Designing a minibinder against an OprD family porin

An arginine sits in a loop of the target, an OprD family outer membrane porin from Pseudomonadaceae, just ahead of the strand that a 75-residue minibinder pairs with. All structures and binding outcomes here are computed rather than measured, and they may be mistaken.

Target sequence: SPYLLTNAQLGKFVNAGESTWVAGYAYDFAKAGLPGLKAGVTYYSGDSIDAAGNDHKEWERDFRLDYAVQSGLFKGVGFTWRSAMARGNDARDRDENRLIVNYSLPLF

Starting binder: GKYLVQIRLEIRNEQIGVRDDDDDDDDDDDDLSDDFRDRFIVRITVRTSDGSVVVFRFSIEFYDGKLYVRFEIEQ

The predicted pose of the binder on its target:
């Protein structure tokens, strides 16, 4: 099972005394005939009591899509899209998209 | 295997202070909050086989009706 860590795209989920729940699912599309393509979604929910004694609640939904070029001149190129929506009862909404391209050029 | 060069390009857009989930969703003023921010960041990292790293960063942030721009190269 997935190891429970506060490693979300936006939120830290590390407030003092915070209880964090994490649930996620990922699928490797190689099983469906699309090698190199993977997708995943993760949900984070944290509860704590802030310094003033009020409930502090935060939650986040992270989406990830990865594609690795399987053959040809551009083998070694990878694409990642990460999309996050973070919310809270006492915090402003945060949305973030990341588009990432990686390439490694081998020595011989 | 060993690599001659590795390149990572990251394009990031982050928005803070989008529409609230409170009871007052039908605010007649339609004003953006004073703490609304929209941030756009590009980072390019190049690592060579000798262990050298160069990072290019470019960012634009809109906050409180003002535009902030930063450009940085780190070696």
């Amino acid at each position: 099972s997935p190891y429970l860590l506060t490693n979300a795209q936006l939120g830290k989920f590390v407030n003092a005394g915070e209880s964090t729940w994490v649930a996620g699912y990922a699928y490797d599309f190689a099983k469906a005939g699309l090698p190199g393509l993977k997708a995943g979604v993760t949900y984070y929910s944290g509860d704590s009591i802030d310094a003033a004694g009020n409930d502090h609640k935060e939650w986040e939904r992270d989406f990830r899509l990865d594609y690795a070029v399987q053959s040809g001149l551009f083998k070694g190129v990878g694409f990642t899209w990460r999309s996050a929506m973070a919310r809270g009862n006492d915090a402003r909404d945060r949305d973030e998209n990341r588009l990432i391209v990686n390439y490694s050029l081998p020595l011989f | 295997g060993k690599y001659l060069v590795q390149i990572r390009l990251e394009i990031r857009n982050e928005q803070i202070g989008v529409r609230d989930d409170d009871d007052d969703d039908d605010d007649d003023d339609d004003d953006l909050s004073d703490d609304f921010r929209d941030r756009f960041i590009v980072r390019i990292t190049v690592r060579t086989s000798d262990g050298s790293v160069v990072v290019f960063r470019f960012s634009i942030e809109f906050y409180d009706g003002k535009l902030y721009v930063r450009f940085e190269i780190e070696q």

That arginine, target R92, touches binder I16 and D35, while the binder's first strand runs antiparallel along target D95 to L107. Below, residues numbered above 75 are the target's, and the rest are the binder's unless stated otherwise. Each mutant is made from the template, the best design so far.

The first mutant is L4F/R8N. In the first strand, L4 lies against L105 and L107, and R8 against I100 and N102. Next to the template, it is predicted to bind about equally well and is not kept. F4 only grazes the target and N8 hydrogen-bonds to N102, while new contacts from Y3 and V5 may offset the losses.

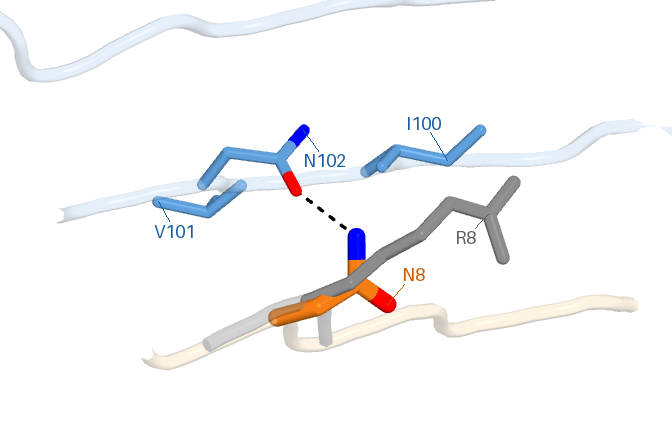
R8N near target I100, V101 and N102, with the old side chain gray, the new one orange and target residues blue. Each close-up shows one of several predicted models, with close polar atoms joined by dashes; only those that persist from model to model count as bonds in the text.

In I11V/E14R, I11 starts out paired with the backbone of L99, and E14 salt-bridged to R94 beside the like-charged E96. The prediction places this mutant roughly level with the template, which stays. V11 keeps the pairing, and R14 bridges to E96 but approaches R98, apparently trading one mix of attraction and repulsion for another.

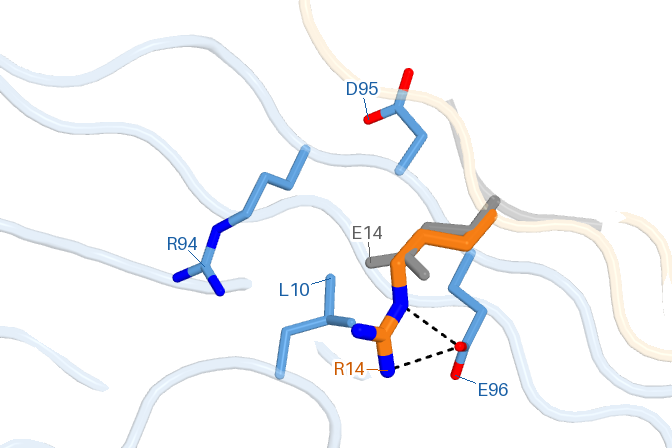
E14R with target L10, R94, D95 and E96.

I7N/L9K changes residues that pair with the backbones of Y103 and V101, with L9 also resting against V101. It likely disfavors complex formation strongly and is dropped. No reliable bound arrangement emerges. Since the new residues could make the same backbone bonds, the loss of hydrophobic side chains is a plausible cause.

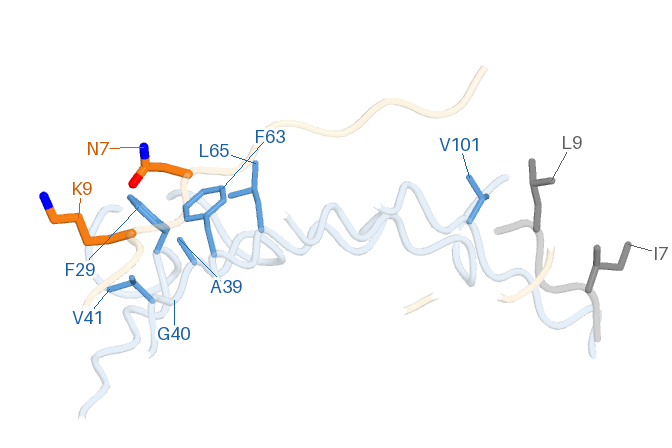
I7N/L9K laid onto the template's pose, near target F29, V41, F63, L65 and V101.

Q6E/N13Q alters Q6, which hydrogen-bonds to S104, and N13, which pairs with the backbone of N97. Carrying both, the binder is probably weaker than the template, so neither is retained. E6 shifts to N102 and Q13 keeps its pairing, but K2 and Y3 lose contacts, suggesting that the strand's tip loosens.

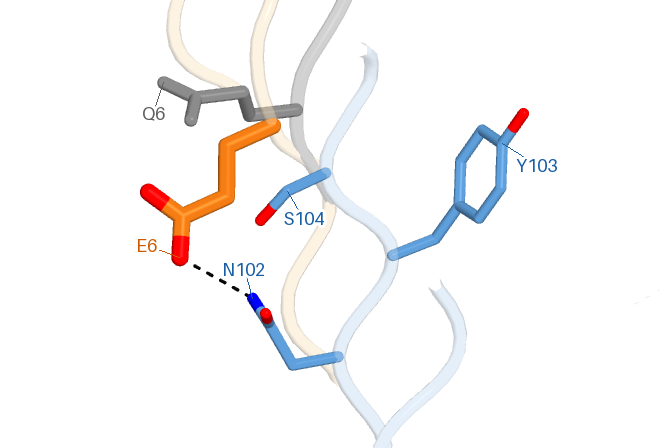
Q6E beside target N102, Y103 and S104.

D20K/D35K reverses two charges. Loop residue D20 has no lasting partner, while D35, in the second strand, salt-bridges to R92. The computed verdict is an improved binder, which becomes the template. K20 bridges to D93 and hydrogen-bonds to the G88 backbone. K35 loses the bridge to R92 but keeps a backbone hydrogen bond to it, and G17 and S33 add their own. A better grip on the target loop probably explains the gain, though neither substitution is tested alone.

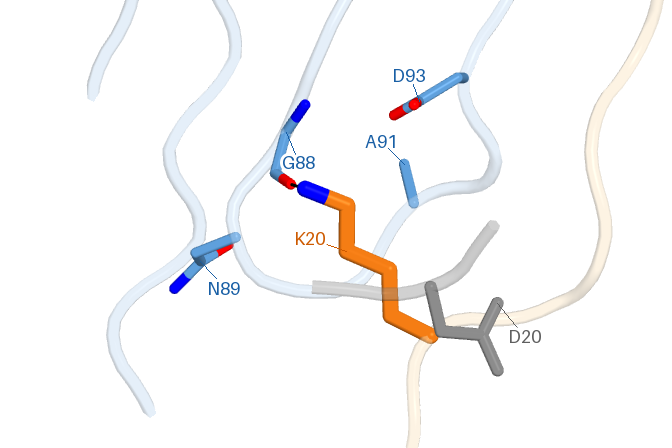
D20K with target G88, N89, A91 and D93, the old binder laid onto the new pose.

In K2N/Q15Y/R19P, K2 and Q15 pair with the backbones of L107 and D95, and loop residue R19 brushes R92. The predicted outcome is a more stable complex, and all three carry forward. Both pairings persist, P19 settles against R92, and K20 reaches A91, although R12 loses its bridge to E96. Proline may stiffen the loop while removing a positive charge near R92, but the credit cannot be divided.

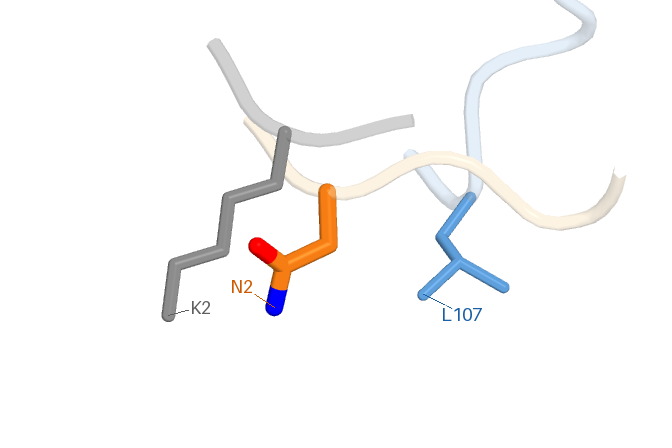
K2N beside target L107.

V18P/I41L changes V18, which skims R92 from the loop, and I41, a second-strand residue without a steady partner. Modelled binding is about as good as the template's, and the mutant is set aside. Neither new side chain engages the target any further, which may be why.

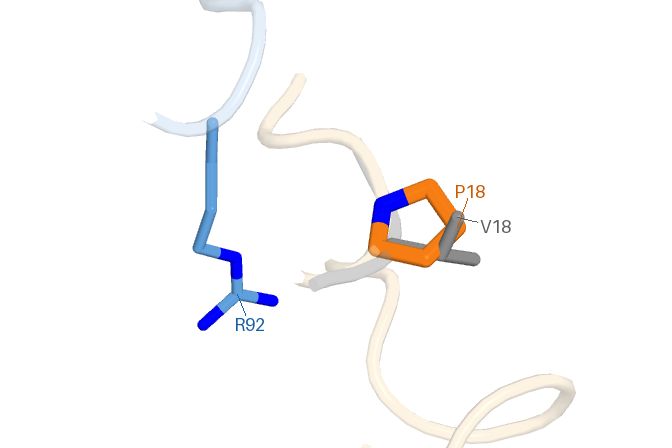
V18P near target R92.

In L4I/N13L, L4 pairs with the backbone of L105 and touches L107, while N13 pairs with N97. The calculation places this mutant above the template, which it replaces. I4 makes only glancing contact and L13 keeps the backbone bond. Y3 and V5 engage L107 and E14 bridges to R94, while contacts with S104 are lost. These exchanges do not clearly explain the gain.

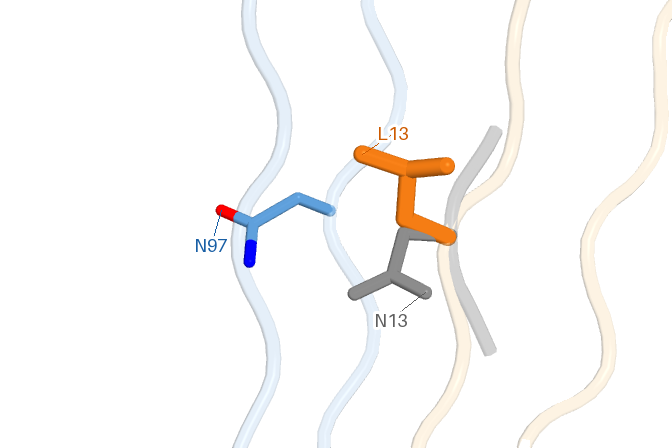
N13L beside target N97.

I7L/E14T revisits I7, paired with Y103, and E14, bridged to R94. It likely leaves complex formation much the same and is not adopted. L7 stays hydrophobic and paired. T14 hydrogen-bonds to E96 and E10 bridges to R98, perhaps making up for the lost bridge.

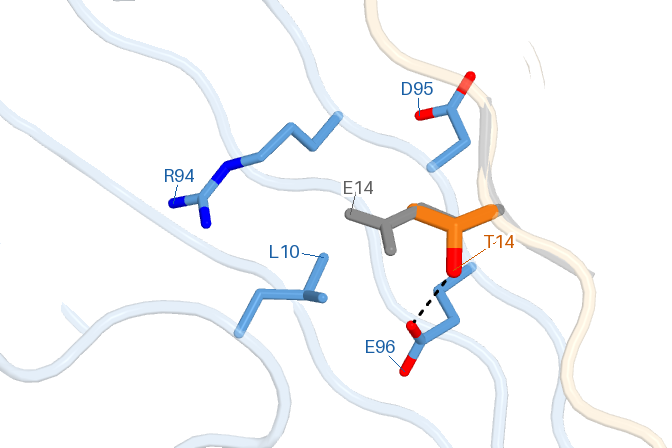
E14T with target L10, R94, D95 and E96.

N2F/E10Y/D31N alters N2, paired with L107, E10, lying against I100, and loop residue D31, whose backbone bonds to R92. With these substitutions the binder is probably weaker, so the template stands. F2 gives up its backbone bond and leans on F108, while Y10 and N31 keep the old contacts. That lost bond, along with lost packing by R12 and E14, may account for the decline.

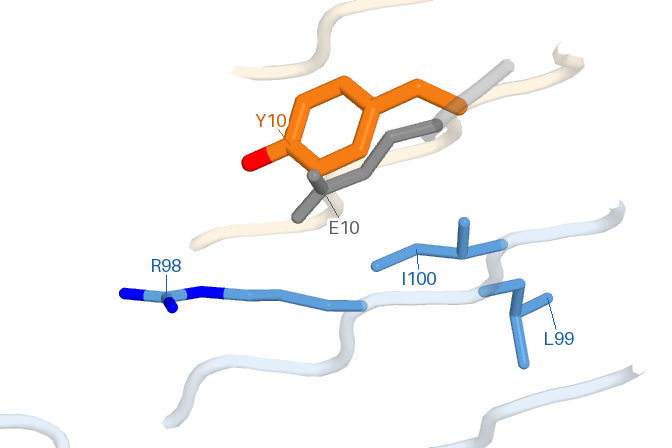
E10Y beside target R98, L99 and I100.

G1P/E14T changes the terminal G1, which grazes L107 and F108, together with E14, the partner of R94. The predicted verdict is a roughly equivalent binder, and it is not kept. P1 meets P106 and T14 again bonds to E96, apparently with no net benefit.

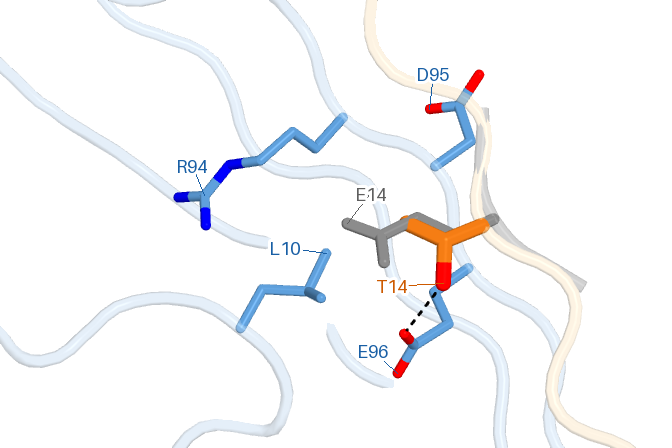
E14T among target L10, R94, D95 and E96.

In I4T/K20A, I4 lightly touches L105 and P106, whereas K20 engages G88, D90, A91 and D93. The modelled outcome is a greatly destabilized complex, and the mutant is discarded. T4 rests against P106, but A20 holds nothing, and the bonds from N2 to L107, E14 to R94 and R39 to E96 disappear. Losing the lysine's reach and charge is the likeliest cause, though a polar residue at position 4 may contribute.

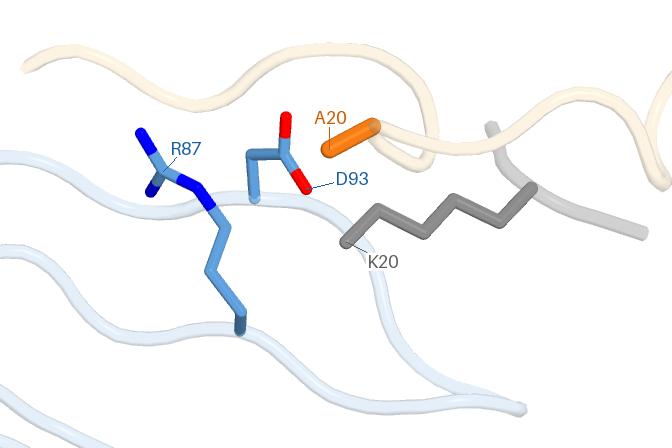
K20A with target R87 and D93, the old binder laid onto the new pose.

I7K/L9A/S33N changes the partners of Y103 and V101, plus a loop serine that brushes R92. Next to the template, it is expected to bind far worse and is rejected. The binder cannot be placed with confidence. As with I7N/L9K, this suggests a need for large hydrophobic side chains at position 7, position 9 or both.

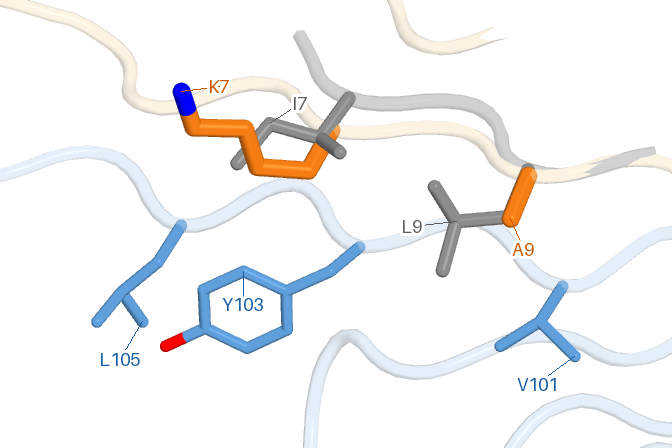
I7K and L9A with target V101, Y103 and L105.

L32N/D34P replaces two loop residues with no persistent target contact. The prediction puts it about level with the template, which remains. N32 and P34 are equally unengaged, so these positions probably matter little to the interface.

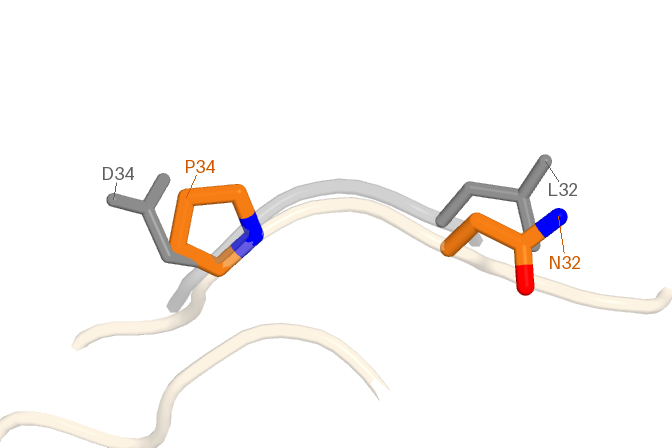
L32N/D34P, with no target residue close enough to draw.

In G1P/V5L, G1 skims the target's last residues, while V5 pairs with L105 and touches L107. Complex formation is likely about unaffected, and the template stays. P1 contacts P106 and L5 adds packing against L105, so extra nonpolar contact at this end seems to buy little.

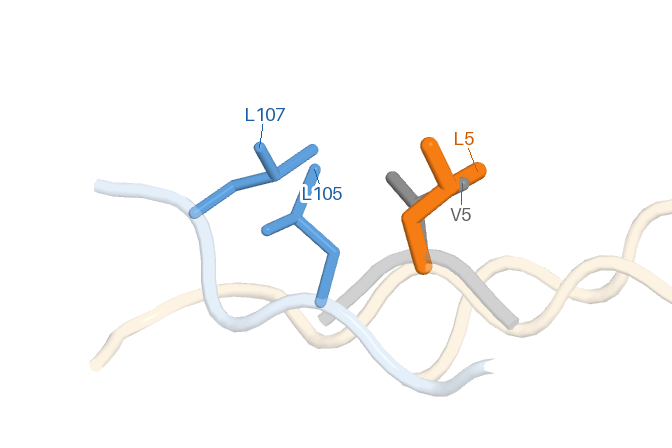
V5L beside target L105 and L107.

V5L/E14T again alters V5, against L107, and E14, bridged to R94. Carrying this pair, the binder is probably little different from the template, and neither substitution is kept. L5 touches both L105 and L107, and T14 bonds to E96. Threonine gives up a salt bridge but also removes a repulsion, which may balance out.

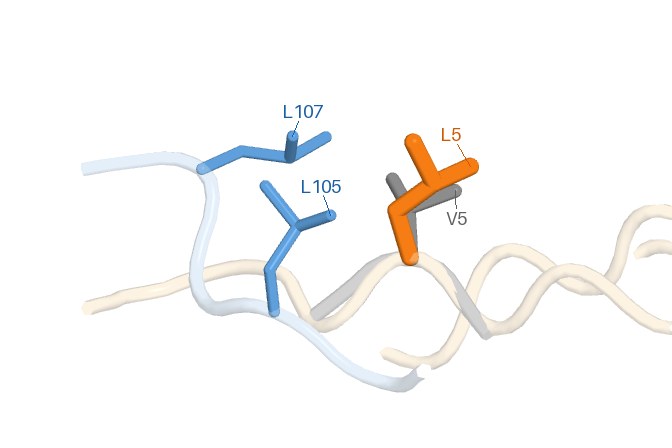
V5L with target L105 and L107.

The best design overall carries K2N/L4I/N13L/Q15Y/R19P/D20K/D35K and is predicted to bind far better than the start, with a confidently modelled interface.

Final binder: GNYIVQIRLEIRLEYIGVPKDDDDDDDDDDDLSDKFRDRFIVRITVRTSDGSVVVFRFSIEFYDGKLYVRFEIEQ

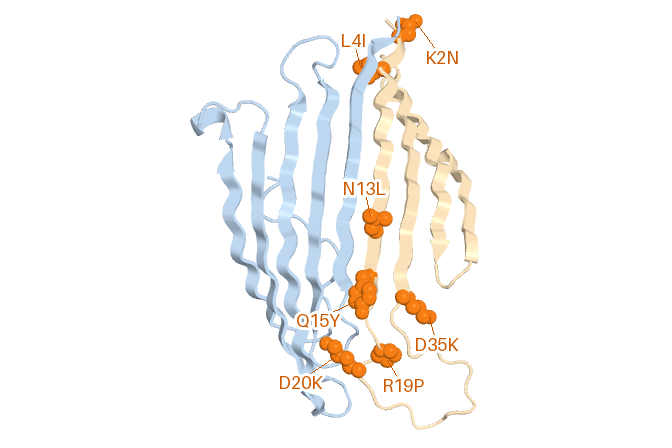
The final complex, with the target pale blue, the binder pale orange and side chains that differ from the start as orange spheres.

The predictions favor a binder that pairs a long strand with target D95 to L107, mainly through the backbones of its odd positions from 3 to 15, and then grips the target loop around R92. In the strand, they favor large hydrophobic side chains at 7 and 9, with isoleucine or leucine serving at 7. I4 and L13 are favored as a pair, as are N2, Y15 and P19 as a group. In the binder's loop, they favor a long, positive side chain at 20 to reach D93 and the nearby backbone, with I16 and P19 against R92.

Position 14 accepts glutamate, arginine or threonine, and added bulk at 1 or 5 brings no clear predicted gain. The changes most worth avoiding are making 7 and 9 polar or small together, and losing K20 alongside a polar residue at 4. Q6E/N13Q and N2F/E10Y/D31N are also disfavored, and both cost position 2 its backbone bond to target L107.